# Fitting an antibody to an arginine-studded surface

The binder covers a patch built mostly of loops, with helix and strand edges, where arginines sit among prolines and aromatic rings. The patch belongs to a DUF4326 domain-containing protein from Actinomycetes. The binder is an antibody Fv, one heavy and one light variable domain. Every structure and binding outcome below comes from computation; none is a laboratory measurement.

Target sequence: MTGEARTPRRVRVTWRHKGGRQPSGVVYVGRPTRWGNPYPVQTYGLNEALRRFREHLRARPDLVADAREVLTGYDLACYCPEGQPCHADEWLTLLNTSQVG

Starting binder, heavy then light: VH: QVQLPESGPRLVKPSETLSLTCSVSGESISSNNGYWTWIRQHPGKGLEWIGNIYDTGYADYSPSLKTRLTISIDTSKNQFYLRLNSATAADTAVYYCARTGYFDGRRGNFPAGLDVWGQGTTVTVSS VL: DIVMTQSPLSLPVTPGEPASISCRSSQSFLYDGGNSFLDWYLQKPGQSPQLLIYLASDRYSGVPDRFSGSGSGTYFTLKISRVEAEDVGVYYCMQISRYSYTFGQGTKVEIK

Folding the sequences together gives this model.
């Protein structure tokens, strides 16, 4: 087994060259995927976009259940600058902290 | 088996509001399989995206229409709506509602794209 | 703004011939290598458009394998290996961005 458990992390999209593919063990979670934040930072500013996204996730346990099936164990990729909070961090917090003890 | 019939007045007078309804059947509008889209096609012309709406009520709008355009959703009625204010003859078109399927990054259970279309409804803006 | 430019705009074909349609975007906003959100649609006469290809190269369910999509960056191609009479209509590419959709002008495919 090469798939030892480790804590998934956020990664920045770096595979935008011709012929490159999304790396194994990584899932892109930005718009227009179903994991993207429907509240753009450009429109709402960073803090408000994230606040609305957290409310969105709380209101959608079905979306969260689907995310646990699809995203668990993967690093989550987005275009957000390193060091800037983003919706991918919200996913990671939710998915990593809901492992049952 | 998802169906998206469009409905609303077929004739709109200039300066009035063009209003359309898309009634979603065969799927909950909140199903998390996709989000909801308006597209139009002018007589003898190509397709033009109007806007999207998510079940949260957030909408994306075409920049060319944004100042006149409102898209809204009523999840309890399983419907979403188009309002285009200050109609002109240039708004005469066939209007389609559609579902944009979400890509989930892994399998293609939900193809990214406009995978379900309504039959279209013709709206004429004329005196 | 992304502009999607199709070529040719009109394509007369003989059944059994291959056909090729190109789509060029004005910006390399499209994802390369894994998530190129570029679709192809066919609108047959008198019908609503139907999805053929998504993510640049993936065929939608039920689409015959004579249809194939390719490309990355700013240049994309739809190919029909052997055109059939039922393939007539107007073909559109469409780019899905994070915030908007943009269609090409359409390519009308007709039997000669």
């Amino acid at each position: 087994m090469t798939g030892e458990a480790r804590t998934p992390r956020r990664v920045r999209v770096t595979w935008r060259h011709k012929g490159g593919r999304q790396p194994s063990g990584v899932v892109y979670v930005g718009r227009p995927t179903r994991w993207g934040n429907p509240y753009p930072v450009q429109t709402y500013g960073l803090n408000e976009a994230l606040r609305r996204f957290r409310e969105h996730l709380r209101a959608r346990p079905d979306l969260v259940a689907d995310a646990r099936e699809v995203l668990t164990g993967y690093d989550l990729a987005c275009y957000c600058p390193e060091g800037q909070p983003c919706h991918a961090d919200e996913w990671l917090t939710l998915l990593n902290t809901s492992q049952v003890g | 088996q998802v169906q998206l019939p469009e409905s609303g007045p077929r004739l709109v007078k200039p300066s009035e509001t063009l209003s359309l309804t898309c009634s979603v059947s065969g799927e909950s509008i909140s199903s998390n399989n996709g989000y909801w889209t308006w597209i139009r096609q002018h007589p003898g012309k190509g397709l033009e995206w109007i806007g999207n709406i998510y079940d949260t009520g957030y909408a994306d709008y075409s920049p060319s229409l944004k100042t006149r355009l409102t898209i809204s959703i009523d999840t309890s009625k399983n419907q979403f709506y188009l309002r285009l204010n200050s109609a002109t003859a240039a708004d005469t078109a066939v209007y389609y509602c559609a579902r944009t399927g979400y890509f989930d990054g892994r399998r293609g259970n939900f193809p990214a794209g406009l995978d379900v279309w309504g039959q279209g409804t013709t709206v004429t803006v004329s005196s | 703004d992304i502009v999607m430019t199709q070529s040719p705009l009109s394509l007369p074909v003989t059944p059994g011939e291959p056909a090729s349609i190109s789509c060029r975007s004005s910006q390399s906003f499209l994802y390369d290598g894994g998530n190129s959100f570029l679709d192809w649609y066919l609108q047959k006469p008198g019908q609503s458009p139907q999805l053929l290809i998504y993510l640049a190269s993936d065929r939608y369910s039920g689409v015959p394998d004579r249809f194939s999509g390719s490309g990355s960056g700013t240049y994309f191609t739809l190919k029909i290996s052997r055109v059939e009479a039922e393939d007539v209509g107007v073909y559109y590419c469409m780019q899905i961005s994070r915030y908007s959709y943009t269609f090409g002008q359409g390519t009308k495919v007709e039997i000669k």

Residues are numbered sequentially along each chain. In the starting model, heavy Asp55 and Asp60 form salt bridges with target Arg60 and Arg31. Heavy Tyr58 packs against target Pro38, Pro40 and Tyr44, while light Tyr31, Phe37 and Ile96 cover target Tyr28, Pro32 and Tyr79. This design is the first current lead.

## 1. Heavy Arg106→Asn

Heavy Arg106, in CDR-H3, lays its long side chain against target Val70. What happens when a shorter, uncharged side chain replaces it?

Result: Predicted affinity falls sharply, and the current lead stays. The model gives no trustworthy placement for Asn106. A likely reason is that asparagine is too short to cover Val70 as arginine does.

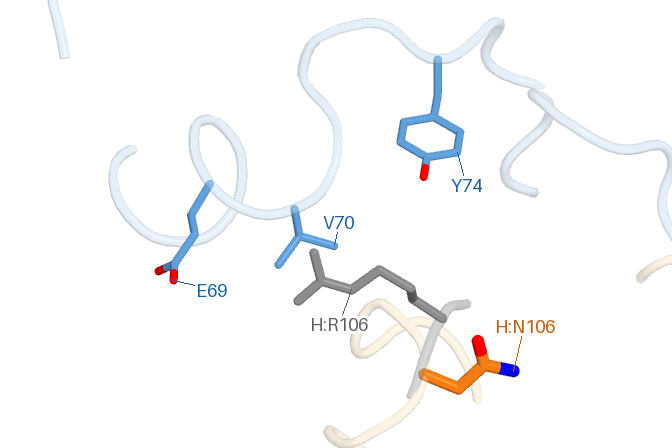
Close-up of heavy Arg106→Asn, with the old side chain gray, the new one orange, and target Glu69, Val70 and Tyr74 blue. In every panel, a dashed line is a polar contact in that particular model; the text follows the consensus of the predictions, so the two can differ.

## 2. Four heavy edits in CDR-H1 and CDR-H2

This mutant combines heavy Asn32→Ala, Tyr35→Phe, Tyr58→Arg and Asp60→Phe. Asn32 hydrogen-bonds to target Asp66, Tyr35 only grazes Pro32, Tyr58 packs on Pro38, Pro40 and Tyr44, and Asp60 pairs with Arg31. Can the interface absorb all four?

Result: The mutant is predicted to bind far worse, so none of its edits is kept. No reliable pose emerges. Losing the acid opposite target Arg31 may contribute, but the edits cannot be separated.

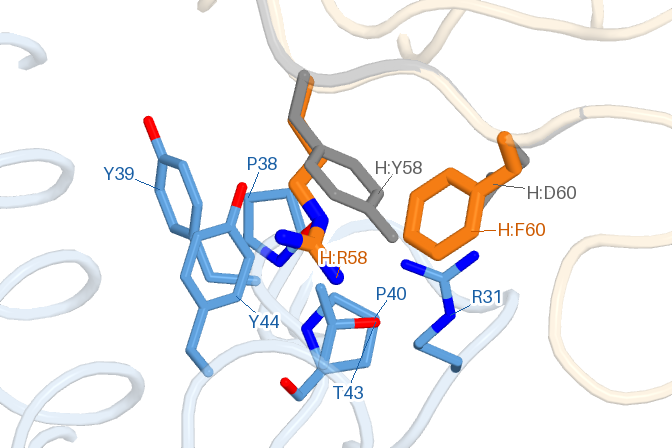
Heavy Tyr58→Arg and Asp60→Phe laid onto the earlier pose, near target Arg31, Pro38, Tyr39, Pro40, Thr43 and Tyr44.

## 3. Heavy Ser30→Asp

Heavy Ser30, in CDR-H1, uses its backbone to hydrogen-bond to target Arg60. Does an acidic side chain here add anything?

Result: Predicted affinity is essentially unchanged, and the current lead stays. Asp30 keeps the same backbone hydrogen bond, with no new salt bridge. Since the contact runs through the backbone, the side chain probably matters little.

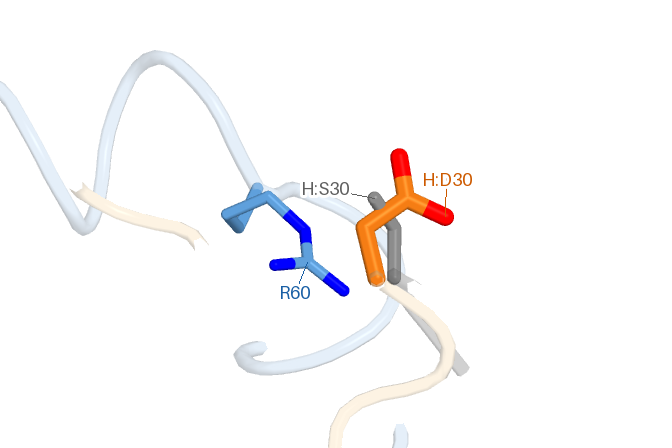
Close-up of heavy Ser30→Asp beside target Arg60.

## 4. Heavy Tyr58→Asn

Heavy Tyr58, in CDR-H2, packs on target Pro38, Pro40 and Tyr44. Can a small polar residue stand in for the ring?

Result: In silico the mutant performs about as well as the current lead, which is retained. Asn58 hydrogen-bonds to the backbone of target Pro38 and to Tyr44, and packs on Pro38 and Tyr39. Light Leu30 and Asp32 gain backbone hydrogen bonds to Tyr79 and Trp15, while heavy Asp104 loses its packing on Arg34. The new polar contacts may offset the lost aromatic surface.

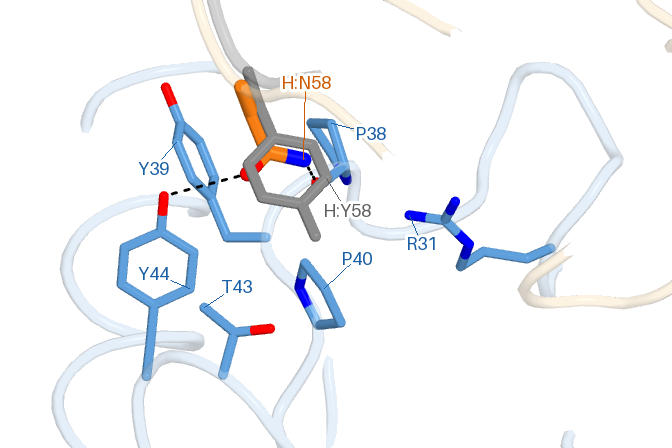
Close-up of heavy Tyr58→Asn with target Arg31, Pro38, Tyr39, Pro40, Thr43 and Tyr44.

## 5. Four heavy edits across the three CDRs

Here heavy Asn32→Ser, Thr56→Val, Phe110→His and Leu114→Ile arrive together. Asn32 hydrogen-bonds to target Asp66, Thr56 packs on Tyr39, Phe110 packs on Arg34, and Leu114 has no steady target contact. How does the combination fare?

Result: The mutant outperforms its parent in silico and becomes the current lead, carrying all four edits. Ser32 now hydrogen-bonds to target Arg34, partly through its backbone. Val56 packs on Pro38, Tyr39 and His56; His110 merely brushes Arg34, and Ile114 still touches nothing steadily. Unedited heavy Arg106 adds packing on Val27 and Tyr74 and a hydrogen bond to Tyr74. Valine's greasier surface may suit its neighbors, but no single edit can claim the gain.

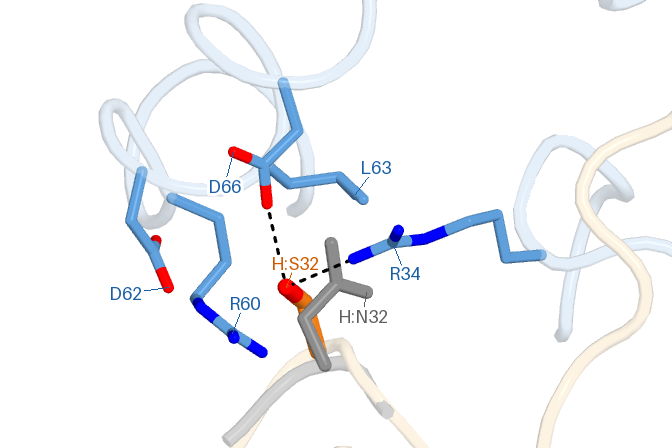
Close-up of heavy Asn32→Ser with target Arg34, Arg60, Asp62, Leu63 and Asp66.

## 6. Heavy Tyr102→Glu

Heavy Tyr102, in CDR-H3, packs on target Thr33 and Arg34. With an arginine so near, does an acid do better than a ring?

Result: The edit is predicted to impair binding, and the current lead stands. Glu102 still packs on Arg34 but not on Thr33, and no salt bridge appears. Heavy Arg106 also loses its contacts with Val27 and Tyr74. Losing the broad aromatic surface probably costs more than the charge returns.

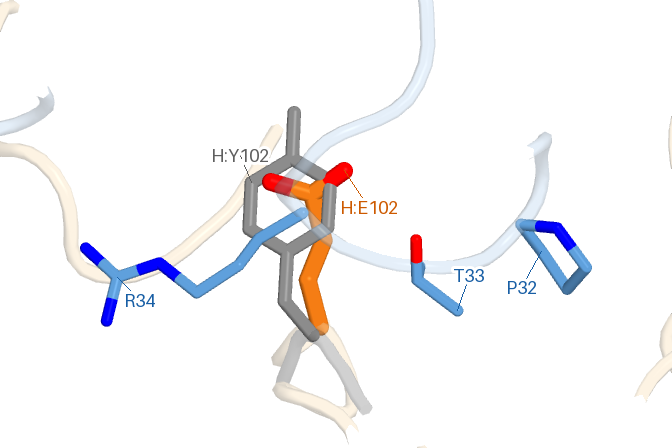
Close-up of heavy Tyr102→Glu with target Pro32, Thr33 and Arg34.

## 7. Two heavy and two light edits

The edits are heavy Val56→Ser and Arg106→Ser, with light Leu30→Glu and Arg98→Ala. Val56 packs on target Pro38, Tyr39 and His56. Arg106 packs on Val27, Val70 and Tyr74, and hydrogen-bonds to Tyr74 and the backbone of Val70. Light Leu30 grazes Tyr79, while light Arg98 packs on Arg31 and Tyr79 and hydrogen-bonds to Arg31 through its backbone. What survives?

Result: Predicted affinity drops steeply, and all four edits are discarded. The pose is no longer dependable. The mutant gives up two long side chains and a hydrophobic one, a plausible cause, though the shares are unknown.

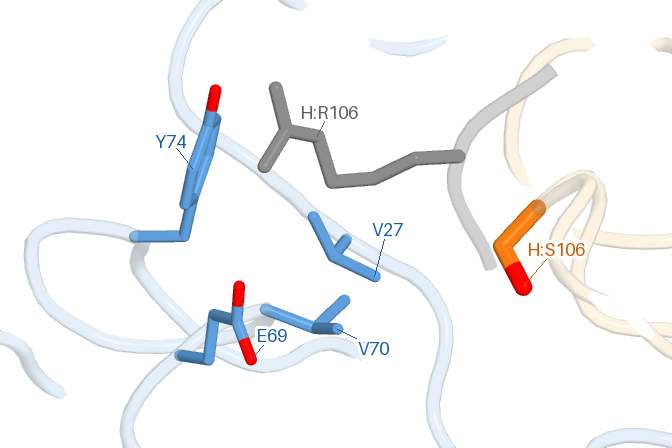
Heavy Arg106→Ser laid onto the earlier pose, with target Val27, Glu69, Val70 and Tyr74.

## 8. Heavy Ser32→Arg

In the current lead, heavy Ser32 of CDR-H1 hydrogen-bonds to target Arg34. What does a long, positive side chain do there?

Result: The mutant underperforms in silico and is set aside. Arg32 packs on target Arg60, bringing like charges close, and heavy Arg106 loses its contacts with Val27 and Tyr74. Repulsion between the two arginines is the likely problem.

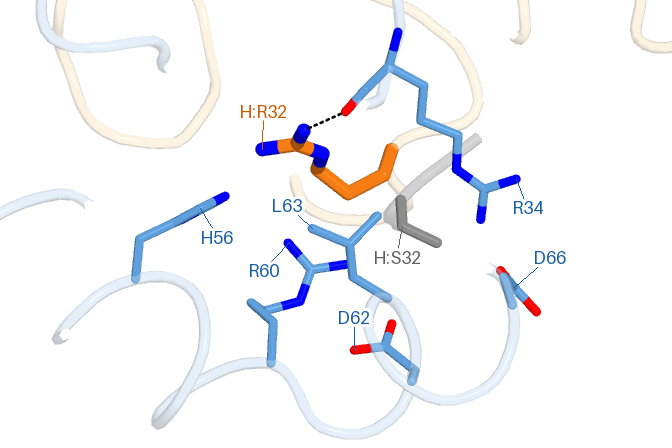
Close-up of heavy Ser32→Arg with target Arg34, His56, Arg60, Asp62, Leu63 and Asp66.

## 9. Light Tyr31→Trp

Light Tyr31, in CDR-L1, packs on target Tyr28 and Pro32. Is a larger aromatic ring an advantage?

Result: Predicted affinity barely moves, so the current lead is unchanged. Trp31 makes a backbone hydrogen bond to target Tyr79, but its packing on Tyr28 and Pro32 goes, as does that of light Ile96 on Pro32. These gains and losses may roughly cancel.

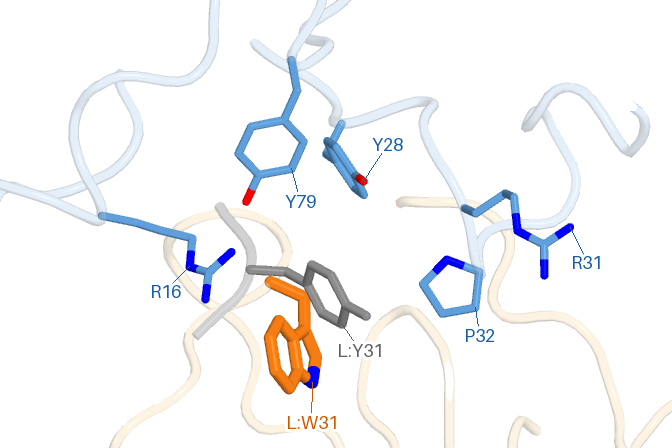
Close-up of light Tyr31→Trp with target Arg16, Tyr28, Arg31, Pro32 and Tyr79.

## 10. Light Ser97→Thr

Light Ser97, in CDR-L3, only skims target Pro32. Can one extra methyl group matter?

Result: The edit is predicted to improve binding, and Thr97 joins the current lead. Its own contact is as faint as before. Elsewhere, heavy Tyr54 now packs on target Arg31, and light Leu30 makes a backbone hydrogen bond to Tyr79. The direct contacts do not explain the gain.

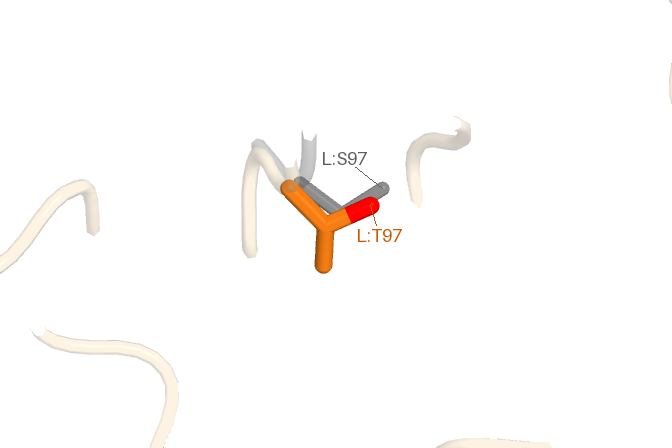
Close-up of light Ser97→Thr, where no target residue is close enough to be drawn.

## 11. Two heavy and two light edits

This mutant carries heavy Tyr35→Phe and Arg107→Leu, with light Leu30→Gly and Tyr99→Phe. Tyr35 grazes target Pro32 and Arg107 has no steady contact. Light Leu30 packs on His17 and makes a backbone hydrogen bond to Tyr79; light Tyr99 packs on Gln42. Do these changes help or hurt?

Result: Predicted affinity falls, and the current lead keeps its place. Neither Phe35 nor Leu107 has a steady contact. Gly30 keeps the backbone hydrogen bond but not the packing, and Phe99 moves to Arg31 and Pro40. Light Tyr31 gains Gln22, while light Asp32 loses Tyr28. Glycine's missing side chain may hurt, but the mixture hides each edit's share.

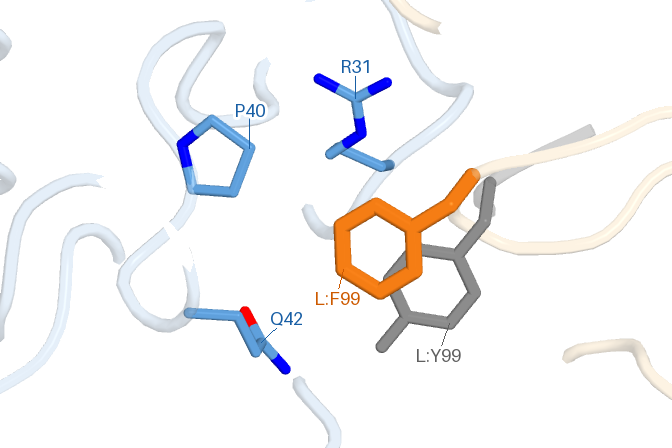
Close-up of light Tyr99→Phe with target Arg31, Pro40 and Gln42.

## 12. Three acids and a tyrosine

The edits are heavy Asp55→Gly and Asp104→His, with light Asp32→Arg and Tyr99→Trp. Asp55 forms a salt bridge with target Arg60. Asp104 packs on Arg34 and Trp35, with a backbone hydrogen bond to Trp35. Light Asp32 packs on Gln22 and Tyr28, and Tyr99 on Gln42. How much does this acidity matter?

Result: The mutant is predicted to bind far more weakly, and the current lead remains. No confident arrangement is found. Removing acids that face an arginine-rich surface is a reasonable suspect, but no one edit can be blamed.

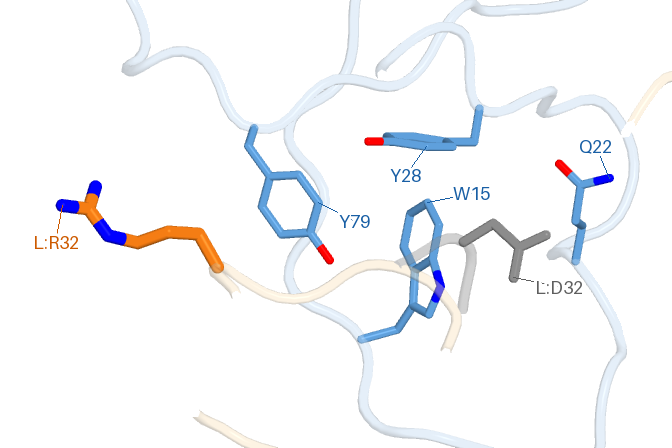
Light Asp32→Arg laid onto the earlier pose, with target Trp15, Gln22, Tyr28 and Tyr79.

## 13. Heavy Tyr54→Arg

Heavy Tyr54, in CDR-H2, packs on target Arg31 and hydrogen-bonds to it. Can arginine take over?

Result: This single edit brings a large predicted loss, and Tyr54 stays in the current lead. Arg54 packs on target Pro38 instead. Heavy Ser30 loses its backbone hydrogen bond to Arg60, and heavy Tyr102 its packing on Thr33. A positive side chain is probably a poor partner for positive Arg31.

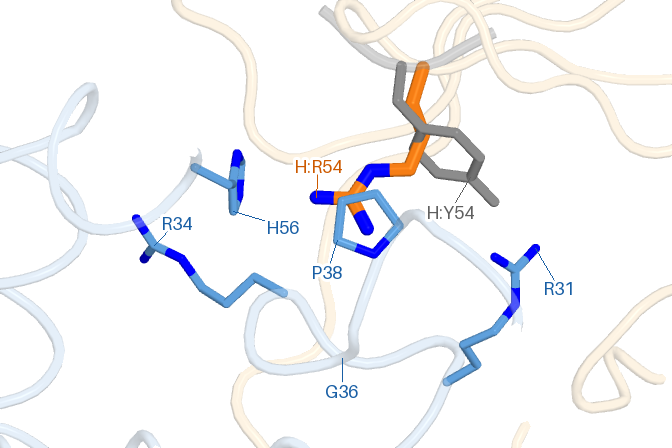
Close-up of heavy Tyr54→Arg with target Arg31, Arg34, Gly36, Pro38 and His56.

## 14. Heavy Val56→Thr

Heavy Val56, in CDR-H2, packs on target Pro38, Tyr39 and His56. Threonine is similar in size but more polar. Is the difference felt?

Result: The swap is predicted to impair binding, so valine stays. Thr56 keeps Tyr39 and His56 but loses Pro38. Also gone are heavy Tyr54's packing on Arg31, heavy Tyr58's hydrogen bond to Thr43 and light Asp32's packing on Tyr28. The added polarity probably suits this pocket less well.

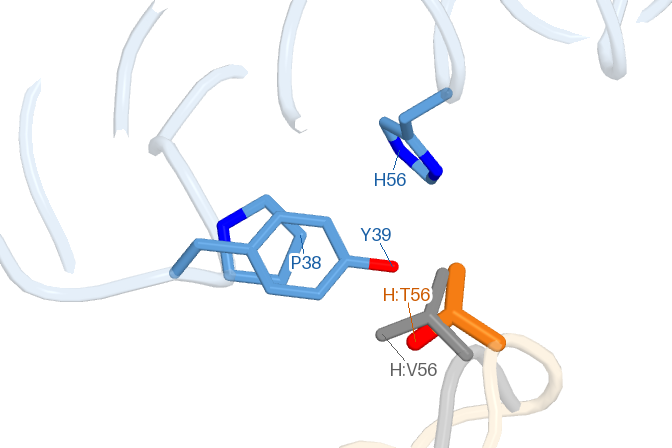
Close-up of heavy Val56→Thr with target Pro38, Tyr39 and His56.

## 15. Heavy Pro111→Gly

Heavy Pro111, in CDR-H3, has no steady target contact. Does replacing a rigid residue with a flexible one register at all?

Result: Predicted affinity rises, and the mutant becomes the current lead. Gly111 touches nothing steadily either. Heavy Ser32 gains a hydrogen bond to target Asp62, Tyr54 packs on Pro38 and Tyr58 on Thr43. In exchange, heavy Phe103 loses a backbone hydrogen bond with Arg34, and Asp104 its contacts with Trp35. A freer loop may allow this shift, though the contacts alone do not settle it.

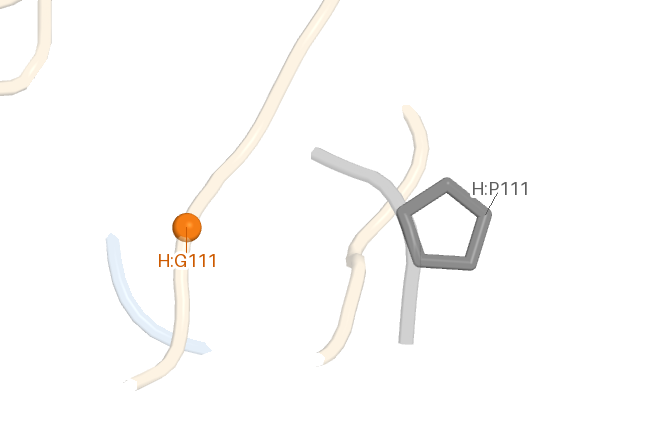
Heavy Pro111→Gly, with the old binder laid onto the new pose and no target residue close enough to be drawn.

## The overall best design

The last lead is the best overall, and is predicted to bind far better than the start. It carries heavy Asn32→Ser, Thr56→Val, Phe110→His, Pro111→Gly and Leu114→Ile, plus light Ser97→Thr. Confidence in its modelled interface is moderate.

Final binder, heavy then light: VH: QVQLPESGPRLVKPSETLSLTCSVSGESISSSNGYWTWIRQHPGKGLEWIGNIYDVGYADYSPSLKTRLTISIDTSKNQFYLRLNSATAADTAVYYCARTGYFDGRRGNHGAGIDVWGQGTTVTVSS VL: DIVMTQSPLSLPVTPGEPASISCRSSQSFLYDGGNSFLDWYLQKPGQSPQLLIYLASDRYSGVPDRFSGSGSGTYFTLKISRVEAEDVGVYYCMQITRYSYTFGQGTKVEIK

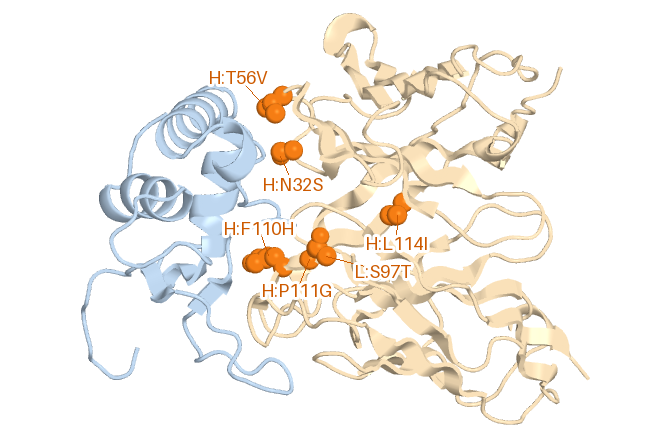
The whole final complex, target pale blue and binder pale orange, with side chains that differ from the start as orange spheres.

## What this target wants from a binder

The predictions favor meeting the target's arginines with acids and aromatic rings. Heavy Asp55 and Asp60 pair with Arg60 and Arg31, though each was replaced only alongside other edits. Heavy Tyr54 and Tyr102 have firmer support: arginine at 54 and glutamate at 102 each lower predicted affinity alone. Charge is therefore no universal substitute for a ring, and added positive charge at heavy 32 or 54 is best avoided.

Heavy 56 favors a small hydrophobic side chain, with valine ahead of threonine. Heavy 106 favors long arginine over asparagine; serine was tried there only in a group. Heavy 58 accepts tyrosine or asparagine, and light 31 tyrosine or tryptophan, at little predicted cost. Heavy 30 contacts through its backbone, so its side chain appears less critical.

Light Leu30, Asp32, Arg98 and Tyr99 all touch the target, but their separate worth remains untested. Finally, light 97 and heavy 111 show that residues with little or no direct contact can still shift the prediction.